The target was NosL from Azovibrio restrictus, an accessory protein of nitrous oxide reductase, and the binder was a 125-residue nanobody. All structures and effects described here came from prediction, not from binding experiments.

Target sequence (possibly one domain of the protein): MQRRLILKTGLAGLALAGSGGLGAATQDCGSSLREDPNPLEGELEKYPRCAHCGMDRRKFHYSRALVRYQGNLVEGTCSIHCLAVSLVKNLGKEAQALHIADYGSPAEPRPLAEATRASFIVGGEFPRVMSKRPKTAFADPELARQAQADKGGELVSYDQALLAAYTDLAEAPKTRRERRREQQPGS

Starting nanobody: QVQLQESGGGLVQAGGSLRLSCAASGGISSIFLMGWFRQAPGKEREFVAASFWRGDVTYYADSVRGRFTISRDNAKNTVYLEMNSLKPEDTAVYYCAARVFVRTGSGYSRLRTFWGQGTQVTVSS

The predicted pose of the binder on its target:
């Protein structure tokens, strides 16, 4: 009985698990985008790491983002910082759905909300993820106002938060180049 | 609606240089990112370079890094692609693209990409 179960389970199970091994090998060889028509189902199991910096999206569940491009091409990020990077790299594709963790939710992991409808706080005493000034999303605008009163920062729309992410991304290399130029004039 | 007009394409010998221009008009206050894509015969359109409308951050495809330089003139609403050390494999139609914030009928912002008509670059051996 055990020998028959081992052989049947081993052959069928290993064949299916072997396909999983082949799947993992193919995923390592190319684009981080994955075709997924139902990206919110089992989202953290399917997208456990940030596509751009490799940070653990389960650990950073409270700041994570998920983007679906045309053709149901999906990737997950640790924060709006890496979402901004994704949008640059995929400029040729229309972004059709943008999701961001609802920081105001008490749930763990925090649920994803529609990013374009969320309220954001830029700055304040919130966790920093990939950026020196946090950009924290709230599905409920009243919770955003309460959080701003408690921890500071500027209450902004999604498009203002994304512009802030691009501004922070754009300024970091300029600051380092500026310092080098000032230290070595006229080389 | 944003309209994009490319210019500066043409025929050049391998090792030569070209400068592409892309002028934007209409709805330009919402542009935050501009870039270049190219499409060779029988291939899909591929990313070449992108620049933020504000700041100095640029992105390049690995195949063009060190040979191509993207730049912009915000006063003229124009992005440039300086192409040096051109190779026959750089032969393609080059498309300008702009990523903009567009408000929907519900008032929410959406990211849209607008495309130019393309300009032919041909690099002879």
């Amino acid at each position: 009985m055990q020998r028959r179960l081992i052989l049947k389970t081993g052959l069928a199970g290993l064949a299916l698990a072997g396909s999983g091994g082949l799947g993992a090998a193919t995923q390592d060889c190319g684009s981080s985008l994955r075709e997924d028509p139902n990206p919110l189902e089992g989202e953290l199991e399917k997208y456990p790491r940030c596509a751009h910096c490799g940070m653990d999206r389960r650990k950073f569940h409270y700041s994570r983002a998920l983007v679906r491009y045309q053709g149901n091409l999906v990737e997950g990020t640790c924060s709006i910082h890496c979402l901004a990077v994704s949008l640059v790299k995929n400029l040729g594709k229309e972004a059709q759905a943008l999701h961001i963790a609802d920081y105001g939710s008490p749930a763990e992991p925090r649920p994803l909300a529609e990013a374009t409808r969320a309220s954001f706080i830029v700055g304040g005493e919130f966790p920093r993820v990939m950026s020196k000034r946090p950009k924290t999303a709230f599905a409920d605008p009243e919770l955003a106002r309460q959080a701003q009163a408690d921890k500071g920062g500027e209450l902004v729309s999604y498009d203002q938060a994304l512009l802030a992410a691009y501004t922070d991304l754009a300024e970091a290399p300029k600051t380092r180049r500026e310092r080098r130029r000032e230290q070595q004039p006229g080389s | 609606q944003v309209q994009l007009q490319e210019s500066g394409g043409g025929l050049v010998q391998a090792g030569g240089s070209l400068r592409l221009s892309c002028a934007a008009s209409g709805g330009i206050s919402s542009i935050f990112l501009m870039g270049w894509f190219r499409q060779a015969p029988g291939k899909e359109r591929e990313f070449v370079a992108a620049s933020f409308w504000r700041g100095d951050v640029t992105y390049y495809a690995d195949s063009v890094r060190g040979r191509f330089t993207i730049s912009r003139d915000n006063a003229k609403n124009t992005v440039y692609l300086e192409m040096n050390s051109l190779k026959p494999e750089d032969t393609a139609v080059y498309y300008c693209a702009a990523r903009v914030f567009v408000r929907t009928g519900s008032g929410y912002s959406r990211l849209r990409t607008f495309w130019g008509q393309g300009t032919q670059v041909t690099v002879s051996s």

Residues are numbered sequentially along each chain, not by an antibody scheme. The site on NosL was largely helical. One side ran from Leu87 and Val88 into a loop spanning Leu91 to Glu94, and the other was a helix carrying Asp159, Leu162, Leu163, Tyr166, Leu169 and Ala170. The nanobody engaged it with all three CDRs and some framework. Each variant was built on the best design so far, the baseline, and compared with it.

## Variant 1: F32L

Phe32, in the nanobody's CDR1, lay against the target's Tyr166. Substituting leucine was predicted to improve binding, and F32L entered the baseline. Leu32 kept the tyrosine contact, while binder Leu111 lost touch with target Leu162. The contacts did not explain the gain, though a smaller, nonaromatic side chain may have fitted more easily against the helix.

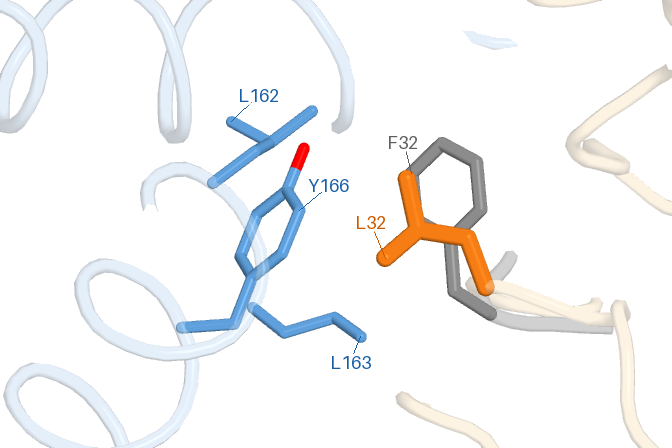
F32L near target Leu162, Leu163 and Tyr166, with the old side chain in gray, the new one in orange and target residues in blue. Throughout, dashed lines are the polar contacts of just the one model drawn; the discussion ignores those that don't recur across predictions.

## Variant 2: F101Y

This substitution added a hydroxyl to CDR3's Phe101, whose ring rested on target Asp159, Leu162 and Leu163. Predicted binding was reduced. Tyr101 hydrogen-bonded to Asp159 but left both leucines, and binder Leu32 came off Tyr166. The polar bond was probably a poor trade for the lost hydrophobic packing.

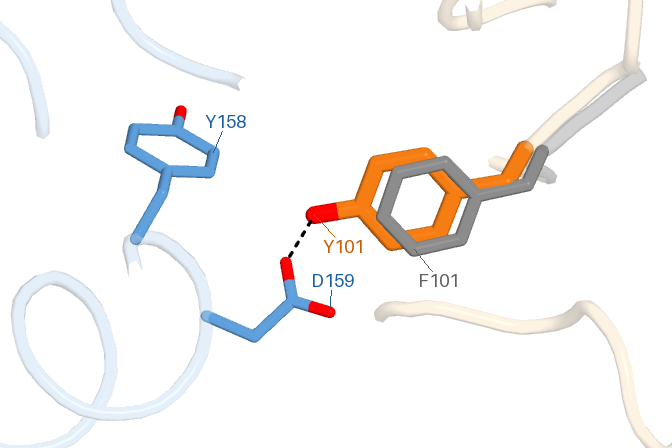
F101Y near target Tyr158 and Asp159, with the old binder superimposed on the new pose.

## Variant 3: T113I

Thr113, in CDR3, made a hydrogen bond to the backbone of target Leu91. With isoleucine there, the variant outperformed the baseline in silico by a wide margin, and the substitution was kept.

Ile113 lay along the target loop from Leu91 through Gly92 and Lys93 to Glu94, and its backbone hydrogen-bonded to Glu94. Elsewhere, binder Leu32 reached Leu162, and Ser109 exchanged its hydrogen bond to Asp159 for simple packing. Isoleucine is β-branched like threonine but larger and nonpolar, so it likely covered more of the loop while its main chain supplied a polar contact.

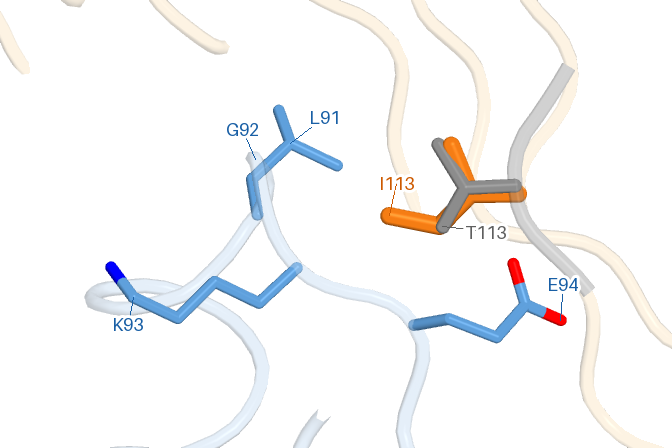
T113I beside target Leu91, Gly92, Lys93 and Glu94.

## Variant 4: L33V

In CDR1, Leu33 touched target Val88, Leu91 and Tyr166. Shortening it to valine left predicted binding essentially unchanged, and the baseline stood. Val33 reached only Leu91, and the nanobody settled differently, which may have compensated for the shorter reach.

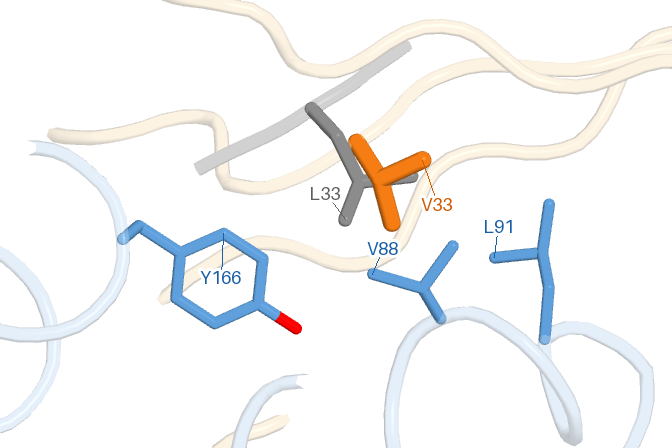
L33V with target Val88, Leu91 and Tyr166.

## Variant 5: G55R

Gly55 of CDR2 only grazed the target's Ala170. Arginine in its place was computed to be strongly unfavorable. Arg55 did rest against Ala170, but the nanobody moved, separating its Leu32 from Leu162 while restoring the Ser109 hydrogen bond to Asp159. There may have been too little room for a side chain this close to the helix.

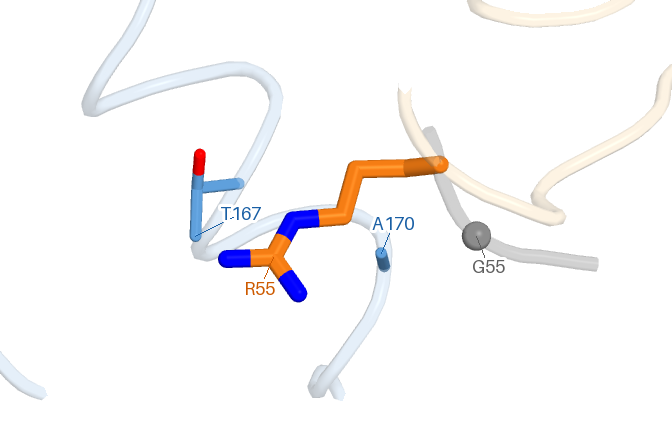
G55R near target Thr167 and Ala170.

## Variant 6: G55N

The same glycine beside target Ala170 was next replaced by asparagine, which was predicted to impair binding severely. Asn55 contacted Ala170 and hydrogen-bonded to the backbone of target Tyr166, but the binding orientation changed, and binder Arg65 came close to the like-charged target Arg181. Since both a long cation and a small neutral amide fared badly, the position probably depended on glycine's small size or backbone freedom.

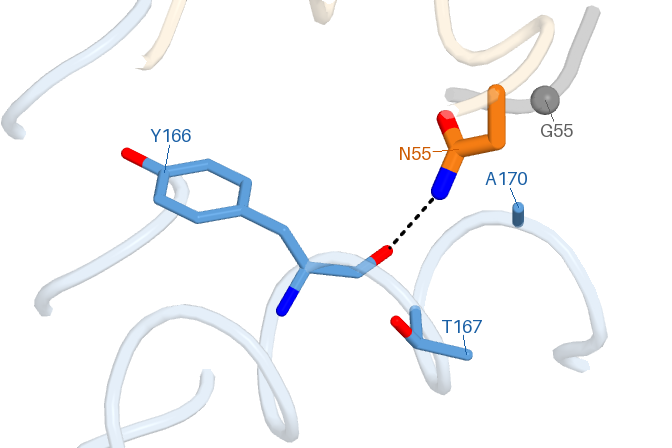
G55N near target Tyr166, Thr167 and Ala170.

## Variant 7: L111M

Leu111, a CDR3 residue in contact with target Leu87, became methionine. This variant underperformed in silico. Met111 held on to Leu87 and extended to target Leu98, yet the nanobody repositioned and its Leu32 lost Leu162. The longer, more flexible chain may have gained its reach at the expense of the fit elsewhere.

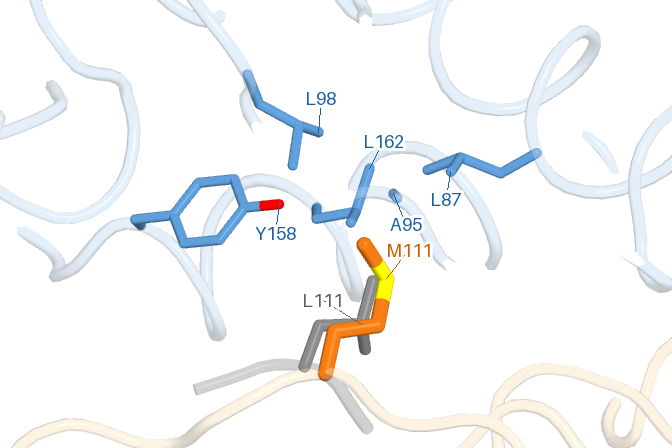
L111M among target Leu87, Ala95, Leu98, Tyr158 and Leu162.

## Variant 8: S109D

Ser109 in CDR3 sat against the target's Asp159. When it was changed to aspartate, predicted binding fell sharply. The complex could not be modelled with confidence, so no new contacts could be assigned. Repulsion between the introduced carboxylate and Asp159 was the likeliest cause.

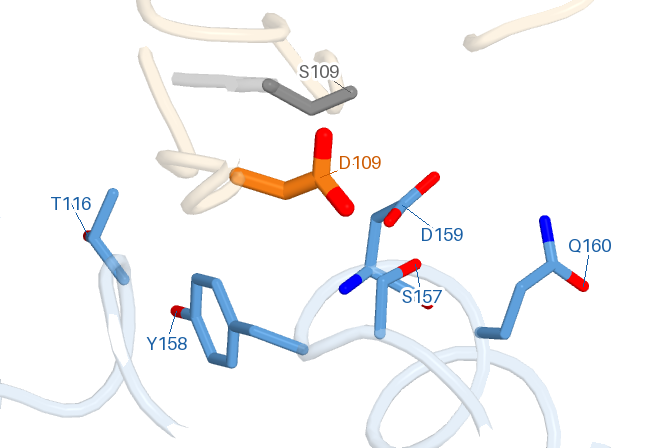
S109D superimposed on the earlier design's pose, near target Thr116, Ser157, Tyr158, Asp159 and Gln160.

## Variant 9: G35V

Valine replaced Gly35, at the end of CDR1, where the nanobody had only brushed target Leu91. The substitution was computed to be highly unfavorable. Val35 met Leu91, but the interface rearranged around it. Binder Leu33 lost Leu91, Leu32 lost Leu162 and Phe52 lost Val88, while Phe47 picked up target Lys89 and Leu111 picked up Leu162 and Tyr166. The branched side chain probably intruded on space that Leu91 needed.

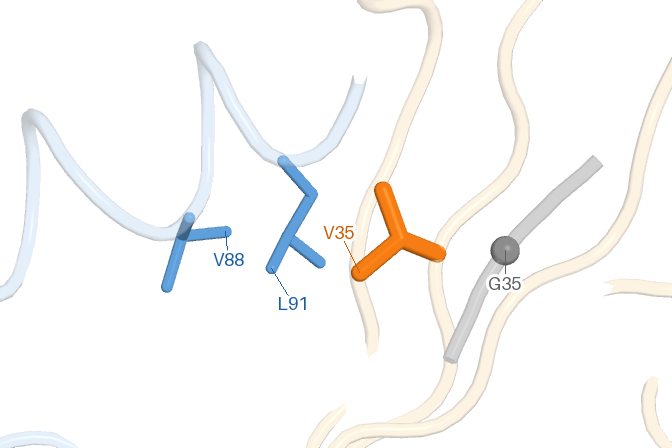
G35V with target Val88 and Leu91.

## Variant 10: Y59H

Tyr59, in CDR2, leaned on target Val88. Histidine here made no appreciable difference to predicted binding and was not adopted. The smaller ring hardly reached Val88 and the nanobody's placement altered, suggesting that this contact contributed little.

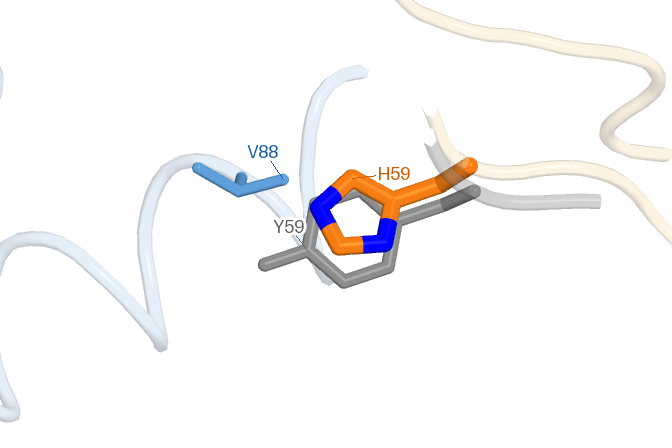
Y59H beside target Val88.

## Variant 11: M34V

Met34 of CDR1 had only marginal contact with target Leu91. Exchanging it for valine improved predicted binding, so M34V joined F32L and T113I in the baseline.

Val34 was just as remote from Leu91, but the nanobody sat differently. Its Leu33 traded target Leu91 for Leu87, and its Phe52 released Val88 and Leu169. These changes offered no clear explanation. Residue 34 usually points into a nanobody's core, so valine may have acted indirectly, by adjusting how CDR1 was presented.

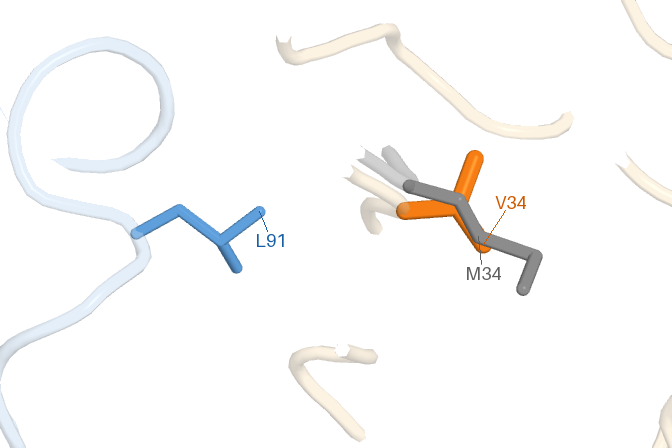
M34V near target Leu91.

## Variant 12: R110L

CDR3's Arg110, which scarcely reached target Gln96, was swapped for leucine. The variant performed on a par with the baseline in silico and was set aside. Leu110 found the target's Thr116, but apparently neither that contact nor the lost charge mattered much.

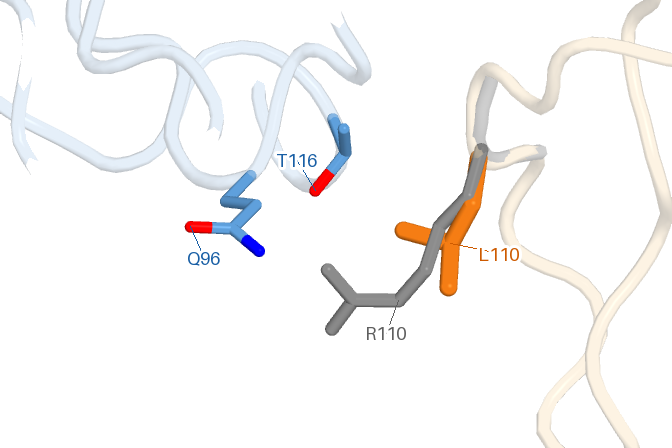
R110L with target Gln96 and Thr116.

## Variant 13: D56F

Asp56 in CDR2 formed a salt bridge with target Lys174. With phenylalanine substituted, predicted binding stayed about level, and the aspartate was retained. Phe56 gave up the ion pair and only skimmed target Ala170, while binder Arg54 gained contact with Leu163. The bridge may have been worth little, as is common for exposed ion pairs, or the new contact may have offset its loss.

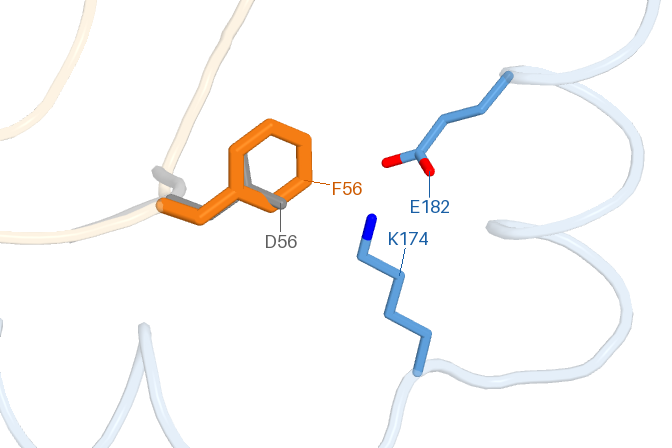
D56F near target Lys174 and Glu182.

## Variant 14: Y59N

In the current baseline, binder Tyr59 touched both Val88 and Lys89 of the target. Asparagine was computed to be neutral and was not carried forward. Asn59 kept only a glancing contact with Lys89. Together with the histidine result, this suggested that the tyrosine ring was dispensable.

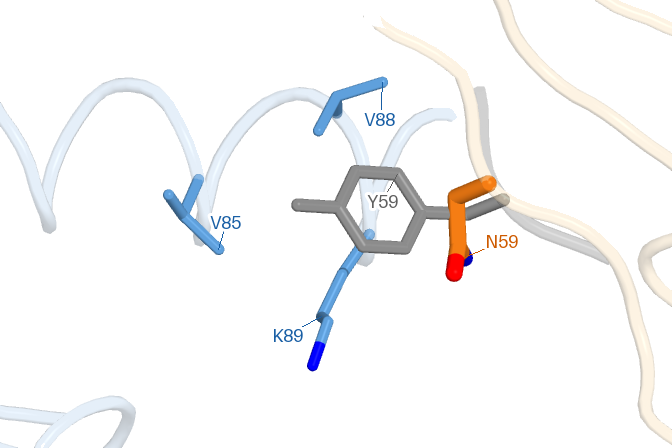
Y59N near target Val85, Val88 and Lys89.

## Variant 15: F101R

Binder Phe101, by now nestled against target Tyr158, Asp159 and Leu162, was changed to arginine. This was predicted to impair binding greatly.

Arg101 formed a salt bridge with Asp159 but abandoned Tyr158 and Leu162. As the nanobody moved, its Leu32 lost Leu162, Tyr59 lost Lys89 and Ile113 lost Lys93. A new salt bridge from binder Arg110 to Glu94, and contacts from Leu33 and Ile113 to Leu91, did not make up for this. As with tyrosine, engaging Asp159 seemed to draw the side chain away from more valuable nonpolar surface.

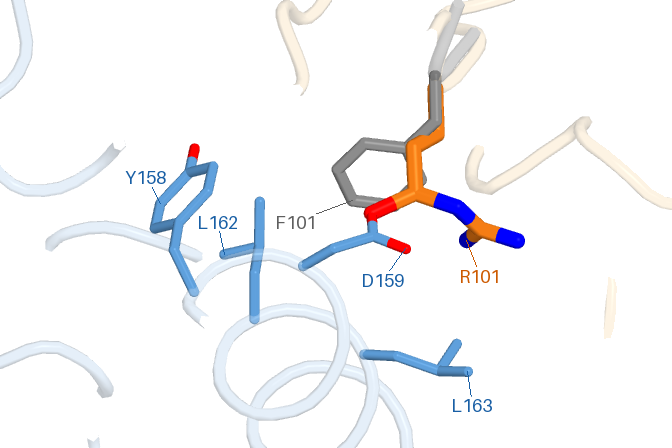
F101R with target Tyr158, Asp159, Leu162 and Leu163.

## Variant 16: A97S

Ala97, at the base of CDR3, lay at the fringe of target Leu91. Predicted binding was unchanged by serine, and the baseline was kept. Ser97 stayed equally peripheral, so its hydroxyl seemingly had little to gain or disturb.

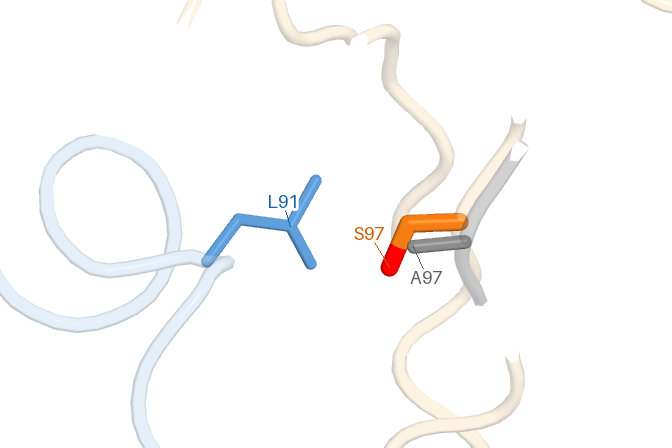
A97S near target Leu91.

## The final design

The best design was F32L/M34V/T113I. It far outperformed the starting nanobody in silico, and its interface was modelled with confidence.

Final nanobody: QVQLQESGGGLVQAGGSLRLSCAASGGISSILLVGWFRQAPGKEREFVAASFWRGDVTYYADSVRGRFTISRDNAKNTVYLEMNSLKPEDTAVYYCAARVFVRTGSGYSRLRIFWGQGTQVTVSS

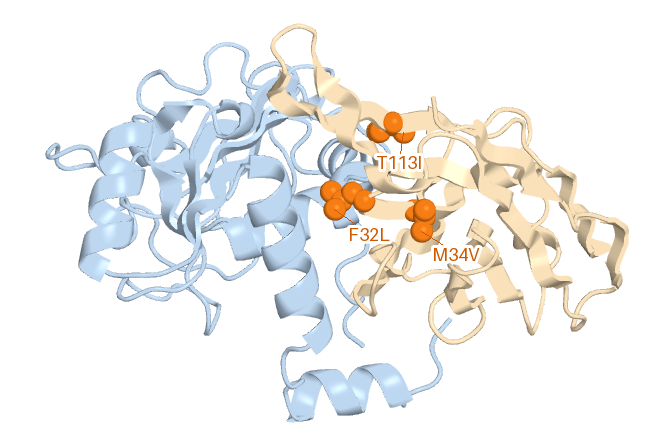
The whole final complex, with NosL in pale blue, the nanobody in pale orange and the side chains that differ from the start as orange spheres.

## What the predictions favor

On the target helix, the predictions favor nonpolar cover: leucine at binder position 32 against Leu162, Leu163 and Tyr166, and phenylalanine at 101 against Tyr158, Asp159 and Leu162. Binder Phe52 also covers this helix, though it was never varied. Around target Leu87 and the following loop, they favor leucine over methionine at 111 and, above all, isoleucine at 113. Valine at 34 appears to help indirectly.

The loop is also held by binder Arg99, which hydrogen-bonds to the backbone of Leu87, Asn90, Leu91 and Lys93, by Arg112 paired with Glu94, and by framework Phe37 and Trp115 against Gly92. These contacts persisted from the starting design to the final one, but their importance was not tested.

Binder positions 33, 56, 59, 97 and 110 tolerated the substitutions tried, without predicted gain. The predictions argue against adding side chains at Gly35 or Gly55, placing an acid at 109 beside target Asp159, and giving up nonpolar packing at 101 for a hydrogen bond or salt bridge.